Side-chain chemistry at a nanobody interface with a GNAT family acetyltransferase

A surface that mixes hydrocarbon, charge and exposed backbone poses a chemical problem: a binder must cover the nonpolar parts without stranding polar groups that water would otherwise satisfy. The site considered here is such a surface, on a GNAT family acetyltransferase from Actinomycetaceae (possibly one domain of the protein). All structures are computed, and every statement about binding rests on a predicted interface rather than a measurement.

The target sequence is: MAIKIVNEASKVVVDGMNRLLPQLSSSATSMSEEDVARFLEQPSTTLFVYTPDDDPDNILGMLTLVVFEIPTGIRAWVEDVVVAEETRGQGAGRQLVDASVEYAHKIGAKTVDLTSRPTREAANRLYRRTGFEQRETNVYRYNC

The starting nanobody is: EVQLVESGGGLVQAGGSLRLSCVASGILNDNKPIAWYRQPPGNERDWVATIYLRHTNYADSVKGRFTVSRDNAKNTLYLQMNSLEPEDTATYYCWDFKKQIWGQGTLVTVSS

Predicted complex (target, then binder):
Amino acid sequence: MAIKIVNEASKVVVDGMNRLLPQLSSSATSMSEEDVARFLEQPSTTLFVYTPDDDPDNILGMLTLVVFEIPTGIRAWVEDVVVAEETRGQGAGRQLVDASVEYAHKIGAKTVDLTSRPTREAANRLYRRTGFEQRETNVYRYNC
Amino acid sequence: EVQLVESGGGLVQAGGSLRLSCVASGILNDNKPIAWYRQPPGNERDWVATIYLRHTNYADSVKGRFTVSRDNAKNTLYLQMNSLEPEDTATYYCWDFKKQIWGQGTLVTVSS
């Protein structure tokens, strides 16, 4: 029951991320330790992980927060939220989201945004419970 | 390793002012969000203020009284505290959000 921010790549972090990545995308490729280190060094990204208190090497969930400045202020986006299937129902997702929103607030982000497919019912309930409101807006994608 | 060292605490009467400093052993720059927290006696640490990029952000309890600033050339974070109240009595810490590192703290006591 602990949320931590990851600062350095390690075998534990790399292995934990690689165990969770397939749940985000069936086509996800594994990250090397160099890939993870480069990812963690980005000023704009912060990786939150969920670990049991009695097994801190067991990464059971993760969330990426992206924070950036635009002329109208600091914005934040929640990306790549995933909780291990065996851990679902234990409040991990809520803890990850709450920690990321608190972090974003304290560093001065004007808003925290995310997208979620309408069919992701459990995720959408989580976001509403943690204080997100559904916006009435269009999301456009350009495929390169 | 990055280390943070706070200074400038002391005893002050209500209505007074103090300026706290936090010197970092590493490089400070605008891309590193750095904050002040405080821990009142017998309580948990509370967030006070953050400086990040060109923006500052404050807890409601200190808005208008406290000002956070940064001098990157001196690797130093400042907290200007005005109109101090007894409720501001605490050990003040600086905090590096990304590195998850605390300083040792500096005690501020505000007498009535």

Residues are numbered sequentially along each chain, not by an antibody convention. Initially, the binder's CDR2 meets target strand residues E69 and I74 and a helix end around K106 and I107. CDR1 touches I107, while CDR3 spans that helix and the target's I5, N7, Q42 and T45. Each round mutates the incumbent, the best design so far.

Computationally, the binder carrying H to Y at position 55 binds more favorably than the starting design. In CDR2, histidine hydrogen-bonds to target E69 and rests on I74. Tyrosine lacks that bond in this model but lies across E69, G73 and I74, suggesting that a broader aromatic face suits this patch. Y55 is carried forward.

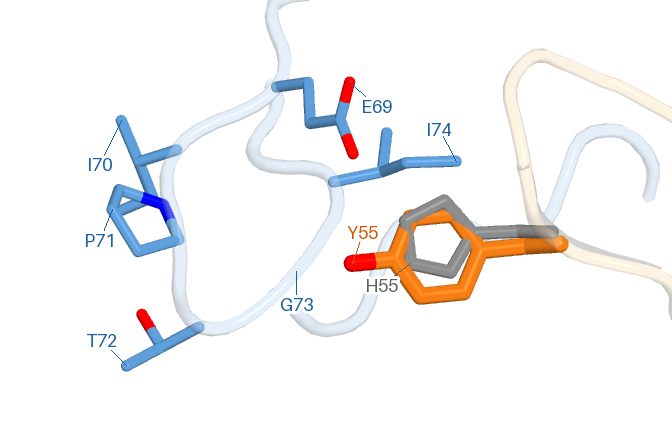
H to Y at position 55 beside target E69, G73 and I74, with the old side chain gray, the new one orange and target residues blue. Here and below, any dashes link polar atoms that lie close in one sampled model; the text follows the consensus of the predictions, so the two can differ.

With K to R at position 99, the binder is expected to bind about as tightly. This CDR3 lysine hydrogen-bonds to target N7 through its backbone, whereas arginine only grazes N7. The charge is conserved, the bond seems to matter little, and the incumbent stands.

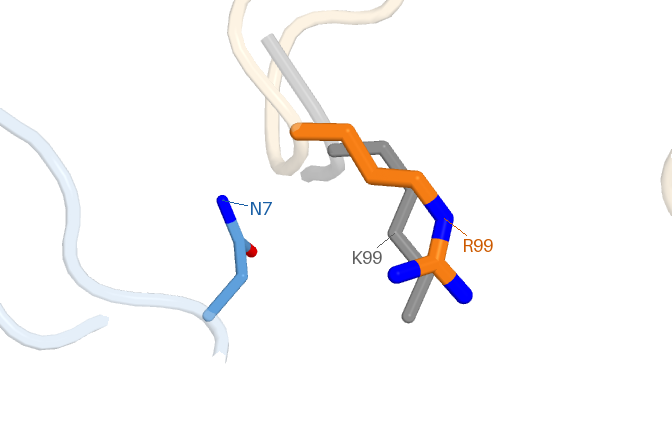
K to R at position 99, beside target N7.

Owing to N to Y at position 57, the complex is predicted to weaken. The CDR2 asparagine bonds to the backbone of target H105 and touches G108. Tyrosine bonds to and leans on H105 but leaves G108, and binder K99 loses its bond to N7. The ring may be too bulky for this helix end, and N57 stays.

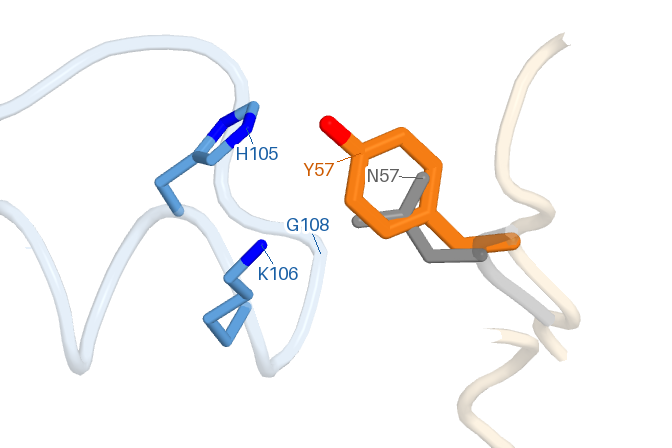
N to Y at position 57, near target H105, K106 and G108.

With N to D at position 57 installed, the design is predicted to be a roughly equivalent binder. The similarly sized aspartate makes no lasting contact, and binder W47 and T50 disengage from target K106. Meanwhile, binder R54 gains a bond to the I70 backbone and Y55 reaches I107 and G108, perhaps compensating. The incumbent is retained.

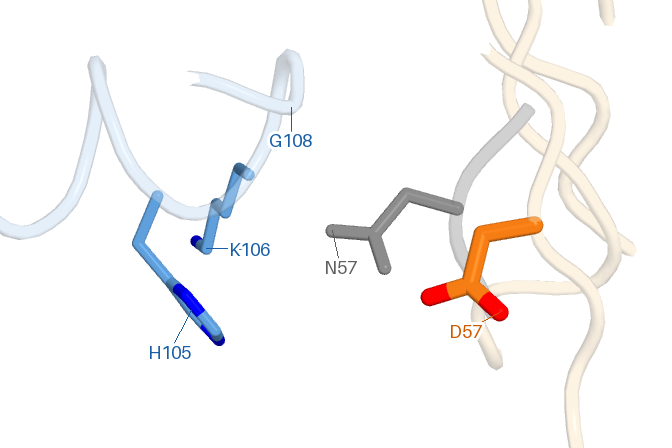
N to D at position 57, near target H105, K106 and G108.

In the calculation, the binder carrying Y to F at position 52, Y to L at position 55 and F to V at position 97 binds far less favorably. The original rings cover target V67, I74 and I107 (Y52), E69, G73 and I74 (Y55), and Y103, K106 and I107 (F97). All three replacements are smaller, but no reliable pose emerges and none can be blamed individually. The set is discarded.

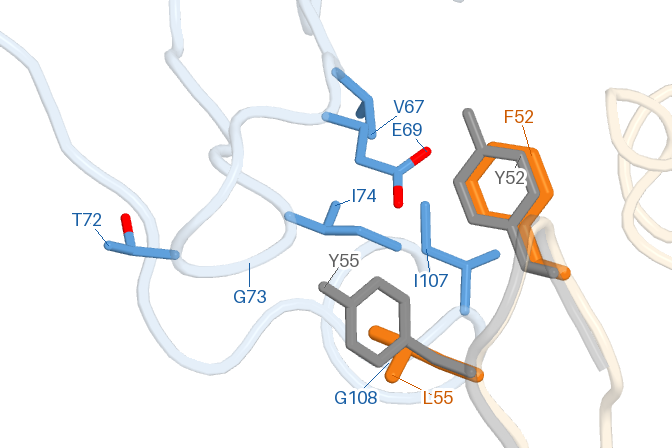
Y to L at position 55 and Y to F at position 52, near target V67, E69, I74 and I107.

With Y to R at position 55, binding is expected to be looser. Arginine forms a salt bridge with target E69 and still touches G73 and I74, but neighboring binder R54 loses its bond to the P71 backbone. An exposed ion pair apparently cannot replace the ring, so Y55 remains.

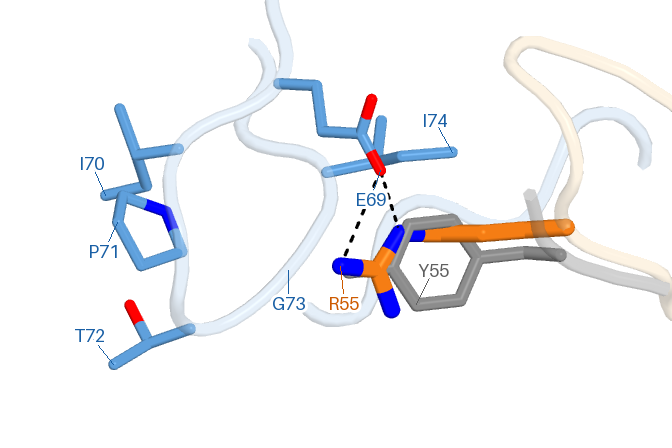
Y to R at position 55, beside target E69, P71, G73 and I74.

Owing to T to Y at position 50, N to Q at position 57 and K to F at position 98, the modelled complex weakens greatly. The original residues hydrogen-bond to the target backbone at K106 (T50), H105 (N57), and Q42 and T45 (K98). Added bulk or the lost amine could disrupt these bonds, but without a trustworthy pose the causes cannot be separated. None is kept.

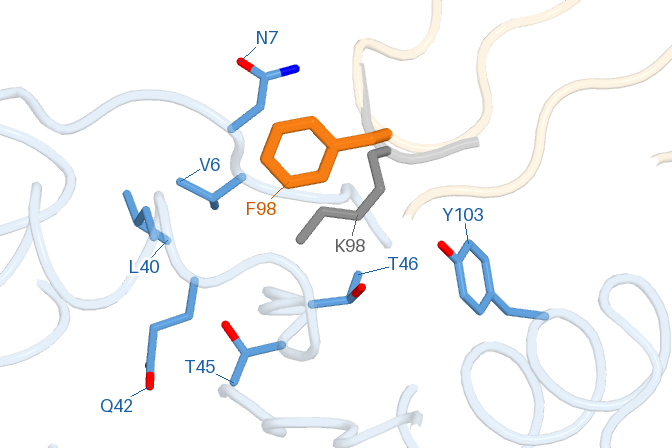
K to F at position 98, near target N7, Q42 and T45.

With F to M at position 97, K to R at position 99 and Q to E at position 100 installed, the design is predicted to be a superior binder. In CDR3, M97 keeps the phenylalanine's contacts with target Y103 and I107, though not K106 in this model. R99 rests against N7 in place of the earlier bond, and E100 adds a backbone bond to I5 while still touching it. The arginine made little difference alone, which points toward the other two mutations without isolating either. All three enter the incumbent.

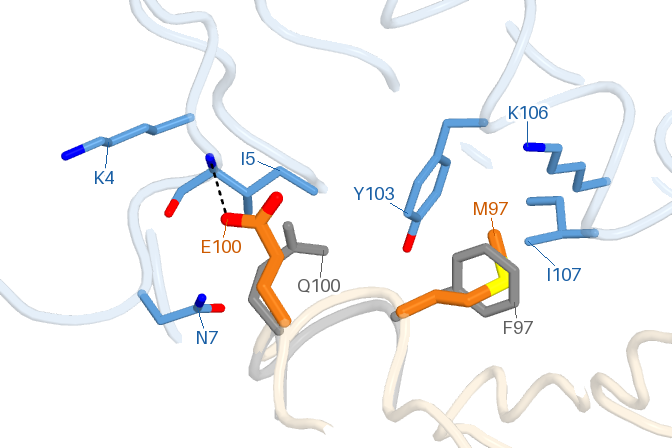
F to M at position 97 and Q to E at position 100, near target I5, Y103 and I107.

Computationally, the binder carrying Y to W at position 55 binds comparably to the incumbent. Tyrosine now hydrogen-bonds to target E69 as well as covering E69, G73 and I74. Tryptophan does the same and also reaches T72. Either large ring seems adequate, and tyrosine stays.

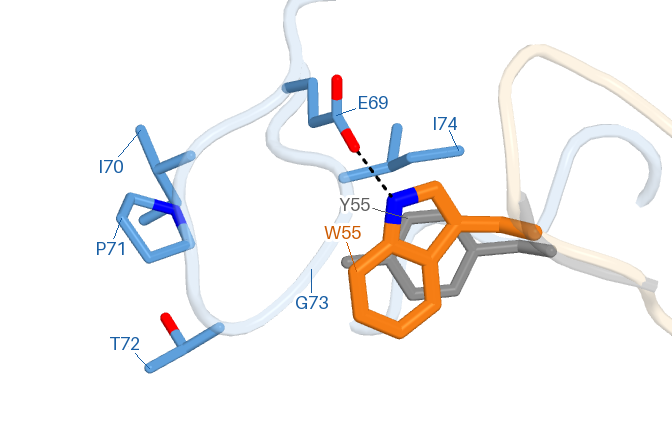
Y to W at position 55, beside target E69, T72, G73 and I74.

With N to Y at position 57, now in the newer background, the binder is expected to bind much less tightly. Tyrosine bonds to target H105 and touches H105, K106 and G108, but asparagine's bond to the H105 backbone disappears, as does one from binder framework residue Y37 to K106. Extra contact evidently need not mean better fit, and the mutation is dropped.

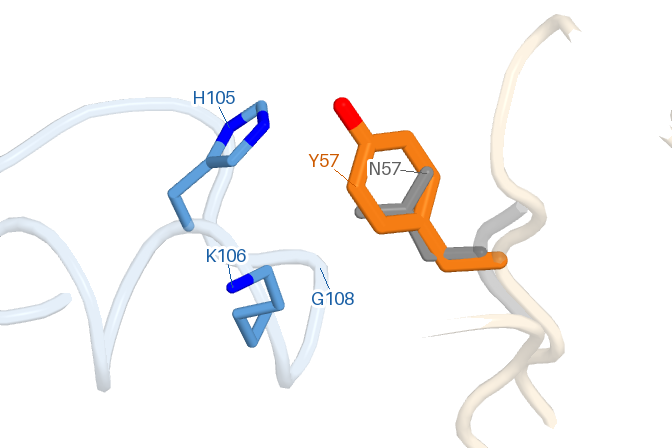
N to Y at position 57, against target H105, K106 and G108.

Owing to R to L at position 54, the predicted complex weakens. The CDR2 arginine pairs with target E69 and bonds to the P71 backbone. Leucine, with neither charge nor a side-chain donor, finds no steady partner, which plausibly explains the loss. R54 is retained.

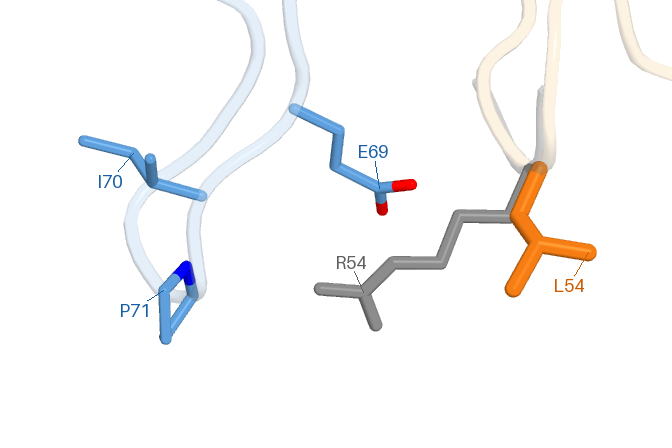
R to L at position 54, near target E69, I70 and P71.

With T to Q at position 50 installed, the design is predicted to be a far inferior binder. Glutamine preserves this CDR2 threonine's bond to the target K106 backbone but no longer touches I107. Binder W47 leaves K106, and Y55 and N57 lose their hydrogen bonds, although K98 gains contact with target T46. The longer side chain probably displaces its neighbors, and T50 stays.

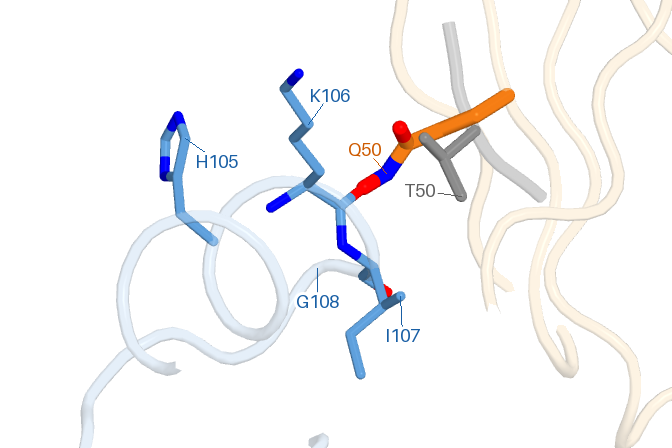
T to Q at position 50, beside target K106 and I107.

By computation, the binder carrying Y to D at position 52 binds far less favorably. This CDR2 tyrosine spans target V67, I74 and I107, whereas aspartate reaches only I107. Binder Y55 also loses its bond to E69, though R54 settles against that residue. A short, charged group likely suits this hydrocarbon cluster poorly, and it is rejected.

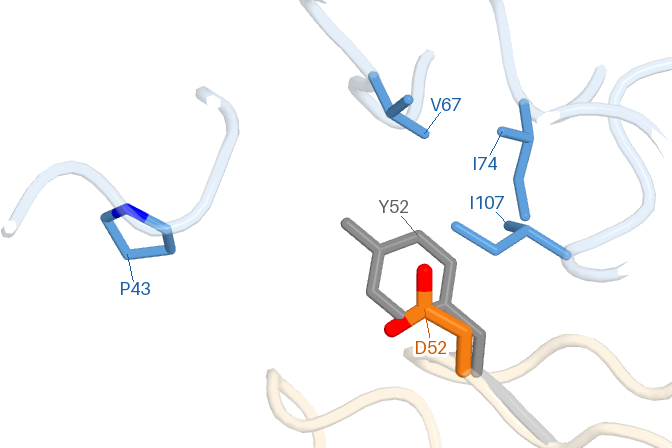
Y to D at position 52, near target V67, I74 and I107.

With Y to I at position 52, the binder is expected to bind less tightly. Isoleucine likewise touches only target I107, and binder T50 loses its hold there. The smaller penalty compared with aspartate suggests that nonpolar character helps but reach is also needed. Y52 remains.

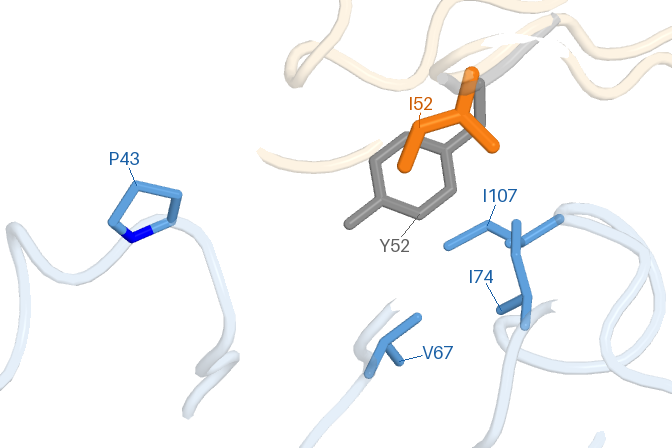
Y to I at position 52, near target V67, I74 and I107.

Owing to P to L at position 33, the modelled complex weakens sharply. The CDR1 proline sits against target I107. Leucine adds contact with Y103, but binder T50 and M97 both lose I107, as though the larger residue crowds them out. Proline is kept.

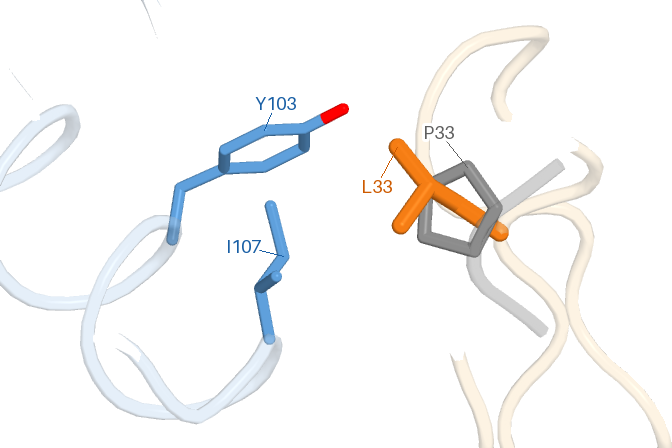
P to L at position 33, beside target Y103 and I107.

With K to N at position 32 installed, the design is predicted to be a superior binder. Neither side chain at this CDR1 position steadily touches the target, and binder R54 even loses its bond to the P71 backbone. The contacts do not explain the gain, but N32 joins the incumbent.

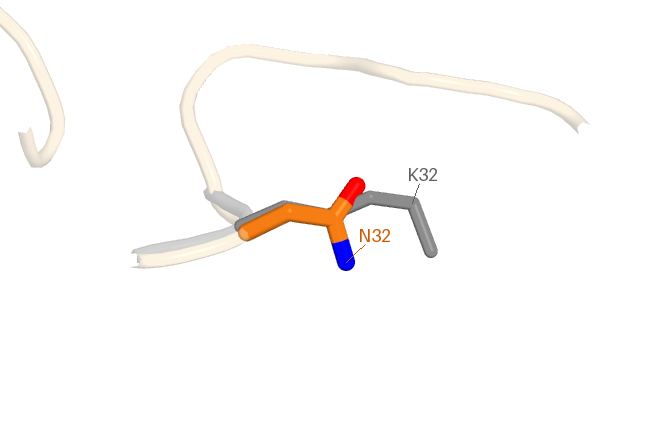
K to N at position 32, with no target residue close enough to be drawn.

Computationally, the binder carrying Y to R at position 55, in this updated background, binds less favorably. Arginine again trades the ring's packing on target E69 for a salt bridge while keeping G73 and I74. Binder N57 gains a bond to the K106 backbone, but M97 loses the contact with K106 that it has in this incumbent. The aromatic residue again appears preferable and is kept.

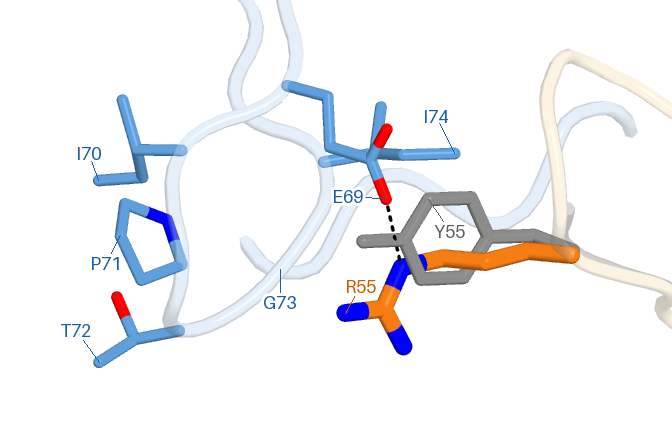
Y to R at position 55, beside target E69, G73 and I74.

The best design overall carries N32, Y55, M97, R99 and E100. It has a confidently modelled interface and is predicted to bind far better than the starting nanobody.

Its sequence is: EVQLVESGGGLVQAGGSLRLSCVASGILNDNNPIAWYRQPPGNERDWVATIYLRYTNYADSVKGRFTVSRDNAKNTLYLQMNSLEPEDTATYYCWDMKREIWGQGTLVTVSS

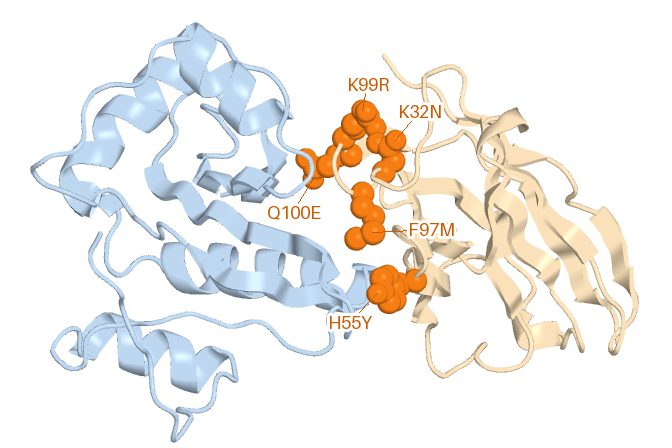
The final complex, with the target pale blue, the binder pale orange and side chains that differ from the start as orange spheres.

The predictions favor a binder that closely surrounds target I107, with compact P33 and T50, a tyrosine at position 52 that extends to V67 and I74, and a nonpolar residue such as methionine at position 97. Near target E69, they favor arginine at binder position 54 for the salt bridge and tyrosine or tryptophan at position 55 for coverage. Position 57 appears to need a small polar residue. Binder K98 and E100 supply hydrogen bonds to the target backbone, although their individual contributions are untested, and N32 is favored for reasons that remain unclear. The predictions disfavor added bulk at positions 33, 50 and 57, short side chains at 52, leucine at 54, and giving up the ring at 55 for a positive charge.